Q: What are the target and the starting binder?

A: The target is a 4'-phosphopantetheinyl transferase family protein from uncultured Acetatifactor sp., possibly one domain of it: MPFYFNLSHSGDYVLCAVSSAEIGTDIQQHCGKNVERLARRFFTEREAAALEQAGEERETRERLFYRLWARKEAYGKLTGKGIAAALEVDFLPGGTVSSPYGCSSGEVGGKRLLWEEYDSIAGYSIALCRYG

The binder is a nanobody, numbered sequentially along its chain: QVKLEESGGGLVQAGGSLRLSCAASERTLSTKDMAWFRQAPGAEREFVAVITSDGDFTYYADSVKGRFTISRDNAKVTVYLQMNNLKREDTAVYFCAVSRRPSRALLQGRADYWGQGTQVTVSS

Predicted complex (target, then binder):
Amino acid sequence: MPFYFNLSHSGDYVLCAVSSAEIGTDIQQHCGKNVERLARRFFTEREAAALEQAGEERETRERLFYRLWARKEAYGKLTGKGIAAALEVDFLPGGTVSSPYGCSSGEVGGKRLLWEEYDSIAGYSIALCRYG
Amino acid sequence: QVKLEESGGGLVQAGGSLRLSCAASERTLSTKDMAWFRQAPGAEREFVAVITSDGDFTYYADSVKGRFTISRDNAKVTVYLQMNNLKREDTAVYFCAVSRRPSRALLQGRADYWGQGTQVTVSS
Repeated sequence: MPFYFNLSHSGDYVLCAVSSAEIGTDIQQHCGKNVERLARRFFTEREAAALEQAGEERETRERLFYRLWARKEAYGKLTGKGIAAALEVDFLPGGTVSSPYGCSSGEVGGKRLLWEEYDSIAGYSIALCRYG
Repeated sequence: QVKLEESGGGLVQAGGSLRLSCAASERTLSTKDMAWFRQAPGAEREFVAVITSDGDFTYYADSVKGRFTISRDNAKVTVYLQMNNLKREDTAVYFCAVSRRPSRALLQGRADYWGQGTQVTVSS
């Protein structure tokens, strides 16, 4: 029986995801400043705009930035291609800045993806990604 | 025109540390993101770490995260790679790189300027 696991660490935490199918996981400590500038450098234009529209509070924008980063990292681990494959693809959760945490789905490159996202640890973003 | 000169490589025992430096010949490179790559014998060159021009953001390959630290000194137009807890798998020629394109290009393995490389050899 296939058994897959994936590890990630950030700050004070280690995350281990275990699954009967391929899985990617990532945890990201919120520790950046000027995340709007970073999004313009690394993310899609639409994602960068979404951060600017998320409200004026730095913490809200920082949270969305790392949420996007964690989703991209989890995808890169799932596919084995690293984050480079995810940088030019729009990974906004639910297509909006206000999408709730939890389970969601989307499509990248014609493949259905399933995400699980958690906000259970203050100052961290957690994402898991599987094929649908 | 643009020269990147790496230094600090050498032979080190597993578990040891080295600090690499890369000095840029052009002062204008202080406004550009800089990265380290490495190439092991018989392998393709792989991304190691990147630092943004202002030093506010760093990103590392999973294989070196927690062991390597990238930093820069823009007054000297120099980027550094502090490598701790070295493993035999870290043996490679290490290259510094600069791109005039957006920073994601460096994560994708694209750069406009490359150094000559410095050899790091980790022995058991």

Q: Where do they meet?

A: On a mostly helical surface, where the target's hydrophobic Leu38, Phe42, Trp69, Ile83 and Leu87 lie among charged Arg37, Arg41, Glu73 and Glu88. The binder uses mainly CDR2 and CDR3, while Asp33 in CDR1 pairs with target Arg41. All structures and binding effects here are computed predictions, not laboratory measurements.

Q: What does Phe57Leu in CDR2 do?

A: Predicted affinity falls sharply. Phe57 rests against target Leu38, Phe42 and Trp69, whereas the leucine variant has no reliable pose. That patch probably needs the broad aromatic ring.

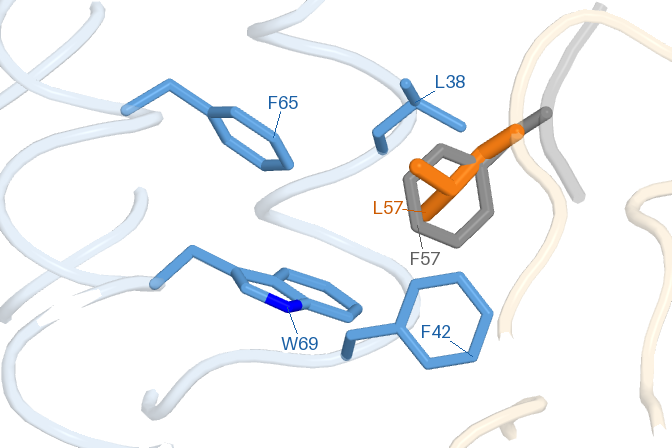
Phe57Leu beside Leu38, Phe42 and Trp69, with the old side chain gray, the new one orange and target residues blue. In every panel, a dashed line is a polar contact in that particular model; only those that persist from model to model count as bonds in the text.

Q: And Leu107Tyr in CDR3?

A: It ranks far lower. Leu107 touches target Phe42 and Leu87, and with tyrosine the binder cannot be placed confidently. A larger ring with a polar tip may fit this greasy spot poorly.

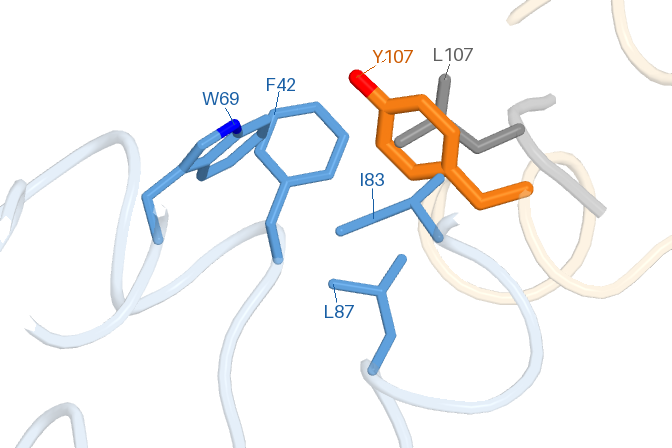
Leu107Tyr with target Phe42, Trp69, Ile83 and Leu87.

Q: How does Arg104Lys in CDR3 fare?

A: Predicted affinity rises, making this the incumbent, the best design so far. Like arginine, lysine lies against target Phe42 and Leu87 and forms a salt bridge with Glu88, though it no longer packs against that glutamate. The slimmer side chain may fit more easily, but the contacts show no clear cause.

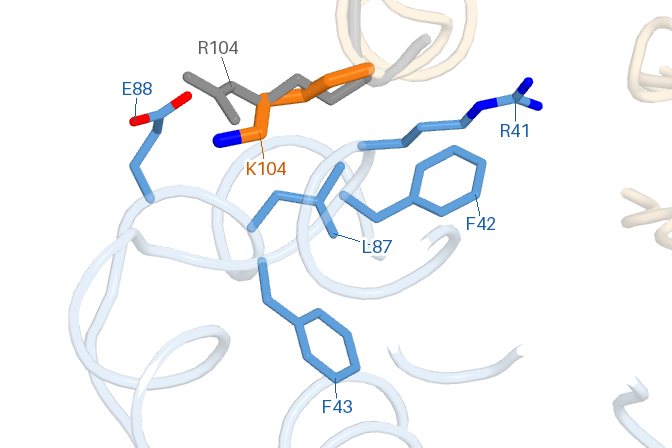
Arg104Lys with target Phe42, Leu87 and Glu88.

Q: What about Asp56Met, Tyr59Glu, Ser103Tyr and Gln108Glu together?

A: The variant comes out far behind in the prediction, without a dependable pose. In the incumbent, Asp56 grazes target Lys33, Ser103 touches Phe42, and Gln108 contacts Ala84 and hydrogen-bonds to Glu88. Tyr59 lies against target Trp69, Glu73 and Ile83, hydrogen-bonding to Glu73. The new glutamates could be repelled by Glu73 and Glu88, although no edit is isolated.

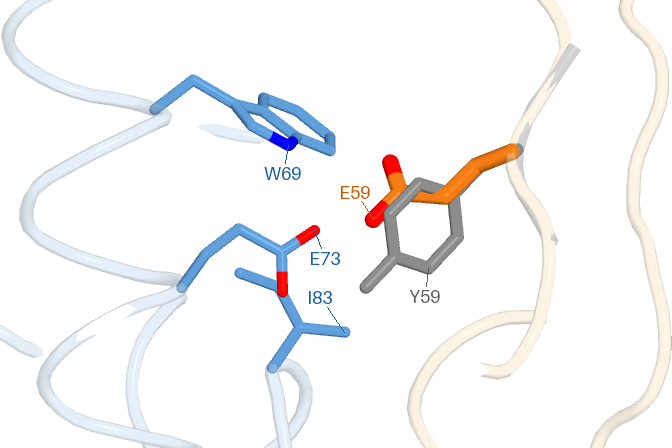
Tyr59Glu, laid onto the earlier pose, with target Trp69, Glu73 and Ile83.

Q: And Ser103Trp alone?

A: The predicted effect is strongly negative. Serine sits against target Phe42, and tryptophan leaves the binder's placement uncertain. There is probably too little room for so large a ring.

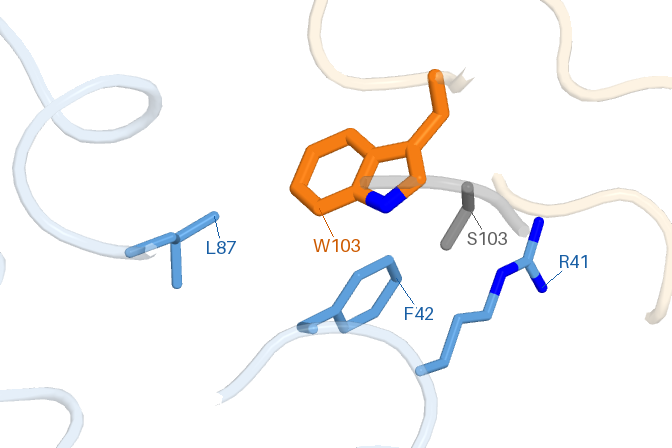
Ser103Trp with target Arg41, Phe42 and Leu87.

Q: What happens with Thr52Arg in CDR2?

A: The modelled interaction gets much weaker, and no convincing pose emerges. Thr52 touches target Arg41, so arginine would bring a long, positive side chain up against a like charge, a plausible cause.

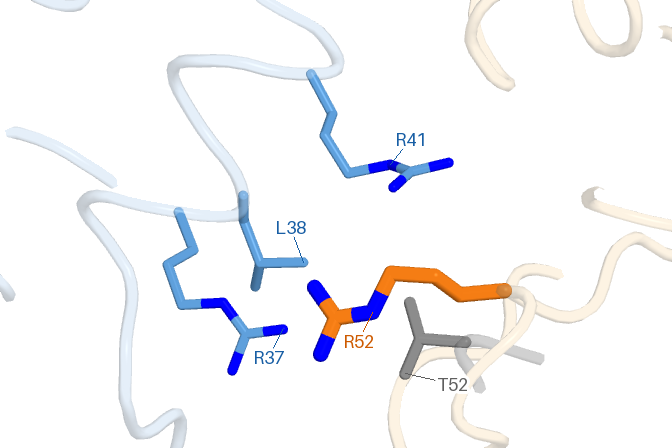
Thr52Arg with target Arg37, Leu38 and Arg41.

Q: How do Thr52Leu and Ser103Val do together?

A: They rank higher and join Lys104 in the incumbent. Thr52 touches only target Arg41 and Ser103 only Phe42, whereas each replacement reaches both. Binder Lys104 gains a hydrogen bond to the target's Phe43 backbone, while Leu107 loses Leu87 and Gln108 loses its hold on Ala84 and Glu88. Moderate hydrophobic bulk seems to cover Phe42 and the arginine's stem better, though the credit belongs to the pair.

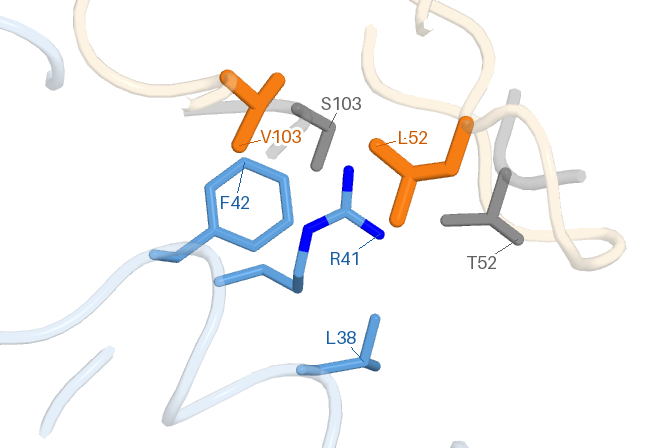
Thr52Leu and Ser103Val with target Leu38, Arg41 and Phe42.

Q: What about Asp54Glu with Tyr59Leu, both in CDR2?

A: Predicted affinity is essentially unchanged, so the incumbent stays. Asp54 pairs with target Arg37 and Arg41, the glutamate only with Arg41. Leu59 keeps target Trp69 and Ile83 and adds Phe42, but gives up Glu73, which pairs with binder Lys65 instead. Binder Gln108 regains Glu88, and Lys104 loses Leu87. Gains and losses may cancel.

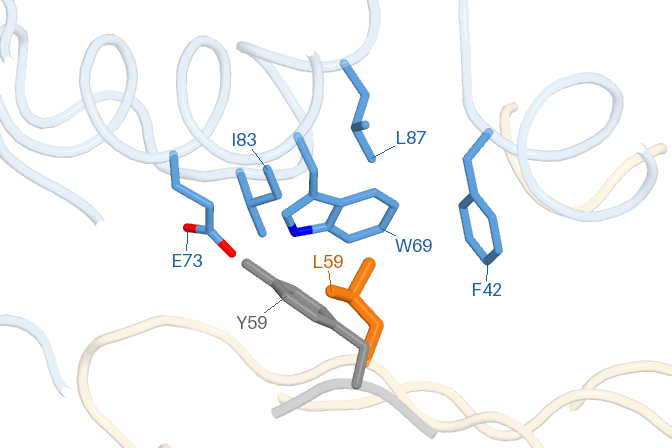
Tyr59Leu with target Phe42, Trp69, Glu73 and Ile83.

Q: And Gly55Ala with Val103Thr?

A: This variant ranks lower. Neither residue at 55 contacts the target steadily, and threonine touches target Arg41 and Phe42 just as valine does. Binder Leu107 and Gln108 even recover Leu87 and Glu88, so the contacts leave the drop unexplained. A hydroxyl may suit this spot less than a methyl, or CDR2 may need glycine's flexibility.

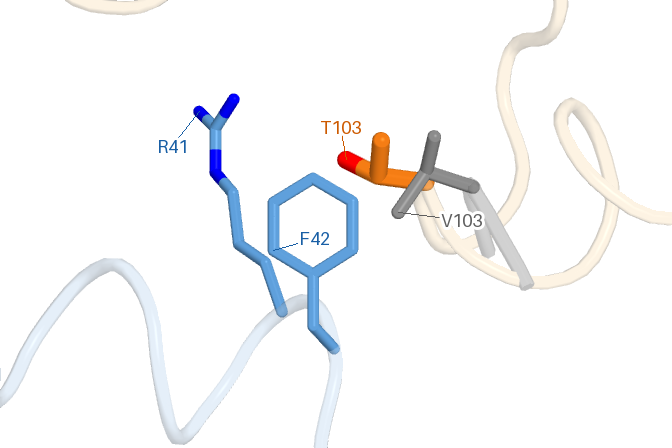
Val103Thr with target Arg41 and Phe42.

Q: What do Leu52Phe and Tyr59Trp do?

A: Predicted affinity falls steeply. Phe52 adds target Arg37 and Leu38 to leucine's contacts, while Trp59 keeps Trp69 and Glu73 but loses Ile83 and the hydrogen bond. Binder Asp56 pairs with target Arg37 and Leu107 regains Leu87, but binder Asp62 comes near the like-charged target Asp26. The larger rings may shift CDR2 unfavorably despite the added contacts.

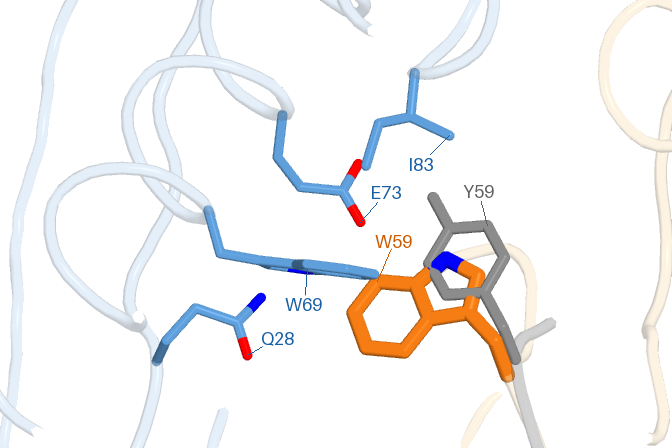
Tyr59Trp with target Gln28, Trp69, Glu73 and Ile83.

Q: And Thr58Met in CDR2?

A: It ranks about level and is not kept. Neither side chain engages the target consistently, which probably explains the indifference.

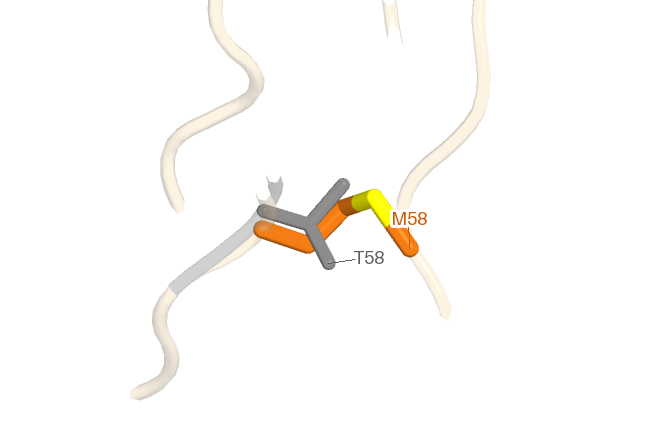
Thr58Met, with no target residue near enough to draw.

Q: What about Gln108Leu in CDR3?

A: The predicted effect is neutral, and the incumbent stands. Glutamine only brushes target Ala84 and Glu88. Leucine settles against Ala84, apparently too small a gain to matter alone.

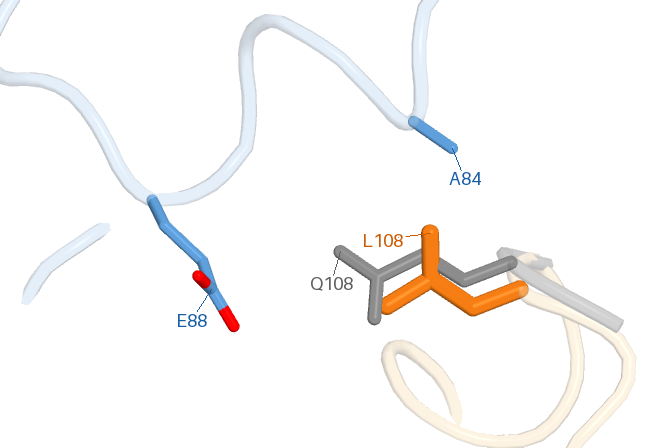
Gln108Leu with target Ala84 and Glu88.

Q: How do Leu52Glu and Leu107Val fare?

A: They come out far behind in the prediction. Glu52 trades packing against target Arg41 and Phe42 for salt bridges with Arg37 and Arg41. Val107 keeps Phe42 and adds Ala84 and Leu87, and binder Gln108 hydrogen-bonds to Glu88. The new charge pairs may not repay the lost hydrophobic cover, though the shorter valine could also be responsible.

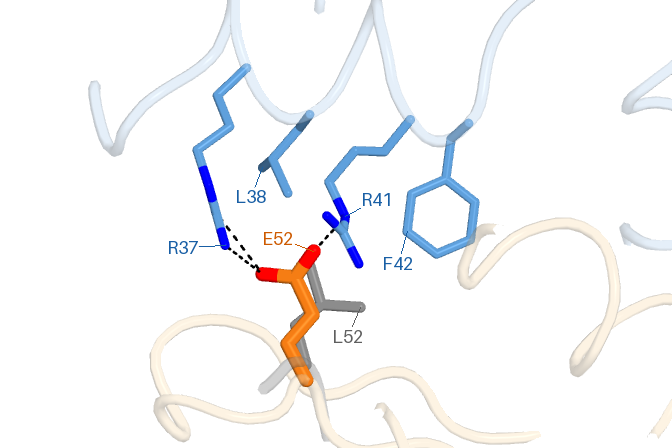
Leu52Glu with target Arg37, Leu38, Arg41 and Phe42.

Q: And Asp56Arg, Phe57Tyr, Lys104Leu and Gln108Phe?

A: The modelled interaction gets far weaker, and the binder sits differently. Position 56, previously free, pairs with target Glu88. Position 57 leaves Leu38, Phe42 and Trp69 for Ala84, Leu87 and a hydrogen bond to Glu88. Leu104 moves from Phe42, Phe43 and Leu87 to Gln28, Phe65, Tyr66 and Trp69, while Phe108 lands on Cys31, Gly32 and Leu38. Changing both 57 and 104 may remove what anchors the original pose.

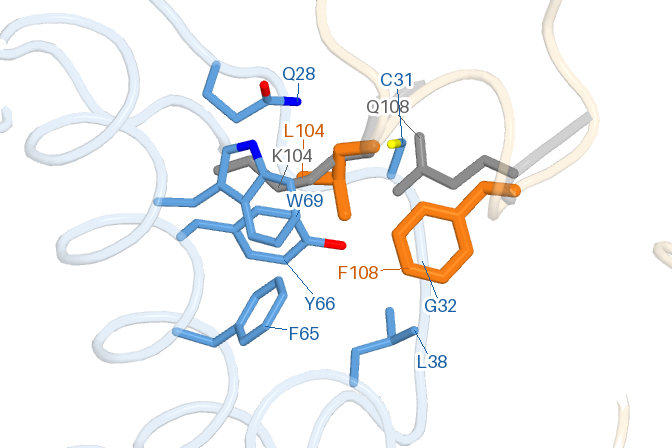
Lys104Leu and Gln108Phe near target Leu38, Phe65, Tyr66 and Trp69, with the old binder laid onto the new pose.

Q: What about Leu52Ile, Asp54Ser, Val103Ala and Lys104Leu?

A: The variant ranks much lower. Ile52 loses target Phe42, Ser54 loses the salt bridges to Arg37 and Arg41, and Ala103 loses Arg41. Leu104 retains Leu87 but neither Phe42 nor the hydrogen bond to Phe43. Binder Gln108 regains its bond to Glu88, but every edited position gives something up, so the cost may be shared.

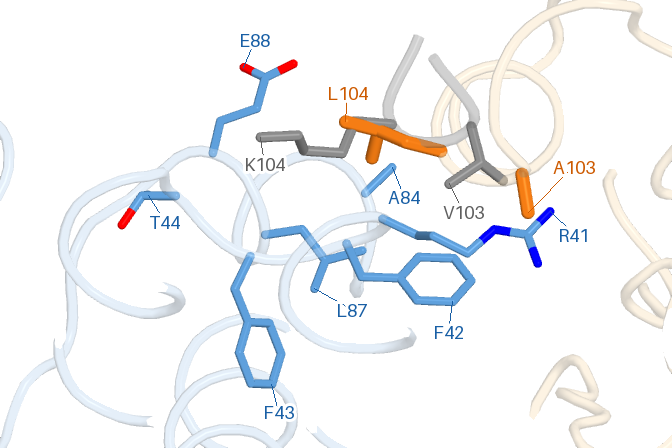
Lys104Leu and Val103Ala with target Arg41, Phe42, Phe43 and Leu87.

Q: And Asp54Glu, Pro102Gly, Leu106Ile and Gln108Leu?

A: Predicted affinity rises, and all four edits enter the incumbent. Glu54 keeps the salt bridges to target Arg37 and Arg41, and Leu108 rests against Ala84 and Glu88, which glutamine only skims. Positions 102 and 106 make no lasting target contact before or after. Binder Asp56 now pairs with Arg37, and Leu107 regains Leu87. Since Gln108Leu alone is neutral, the gain presumably involves the other edits, perhaps through a reshaped CDR3.

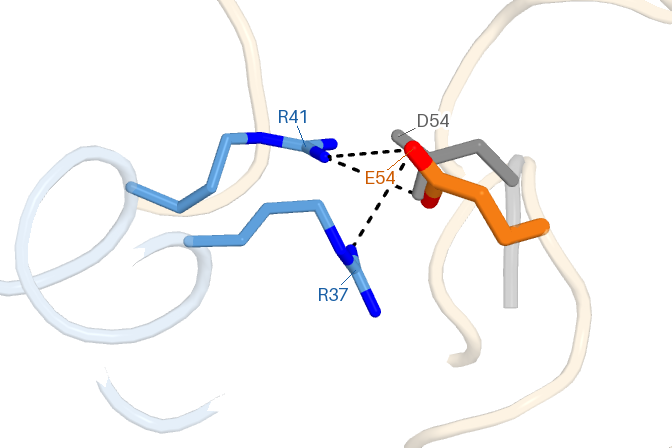
Asp54Glu with target Arg37 and Arg41.

Q: What do Asp33Asn, Val103Thr, Leu107His and Arg110Leu do?

A: The predicted effect is heavily negative, with no trustworthy pose. In the incumbent, Asp33 pairs with target Arg41, Val103 touches Arg41 and Phe42, Leu107 touches Phe42 and Leu87, and Arg110 grazes Glu88. Removing the acid and making hydrophobic contacts more polar could both hurt, but their shares are unknown.

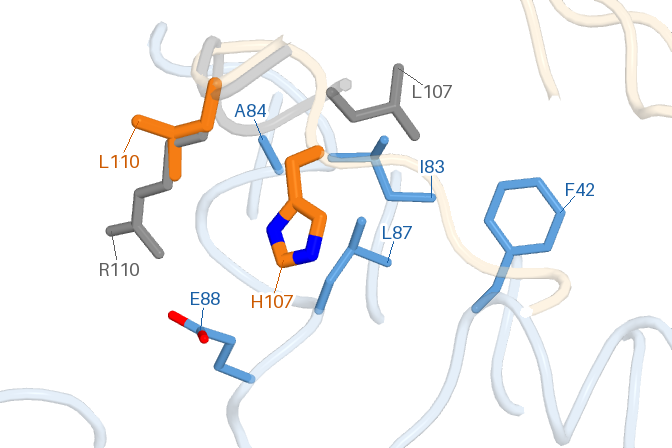
Leu107His and Arg110Leu, laid onto the earlier pose, with target Phe42, Leu87 and Glu88.

Q: Which design is best overall?

A: The one carrying Thr52Leu, Asp54Glu, Pro102Gly, Ser103Val, Arg104Lys, Leu106Ile and Gln108Leu. It comes out far ahead of the start in the prediction, with a moderately confident interface.

Its sequence is: QVKLEESGGGLVQAGGSLRLSCAASERTLSTKDMAWFRQAPGAEREFVAVILSEGDFTYYADSVKGRFTISRDNAKVTVYLQMNNLKREDTAVYFCAVSRRGVKAILLGRADYWGQGTQVTVSS

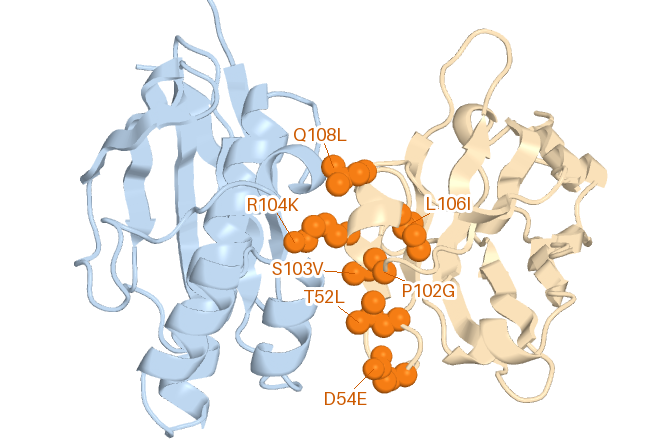
The final complex, target pale blue and binder pale orange, with side chains that differ from the start as orange spheres.

Q: What does this target want from a binder?

A: The predictions favor snug hydrophobic cover around target Phe42, supplied by binder Phe57, Leu52, Val103 and Leu107. They favor acids at 33, 54 and 56 facing target Arg37 and Arg41, and lysine at 104, reaching past Phe42 and Leu87 to the Phe43 backbone. Tyr59 serves the Trp69, Glu73 and Ile83 patch, though leucine is tolerated there alongside Glu54. Positions 58 and 108 appear more forgiving.

They disfavor shrinking Phe57, placing large rings at 103 or 107, and putting arginine at 52. On weaker evidence from combined edits, they also argue against glutamate or phenylalanine at 52, glutamate or tryptophan at 59, leucine at 104, and removing the acids that face the target's arginines.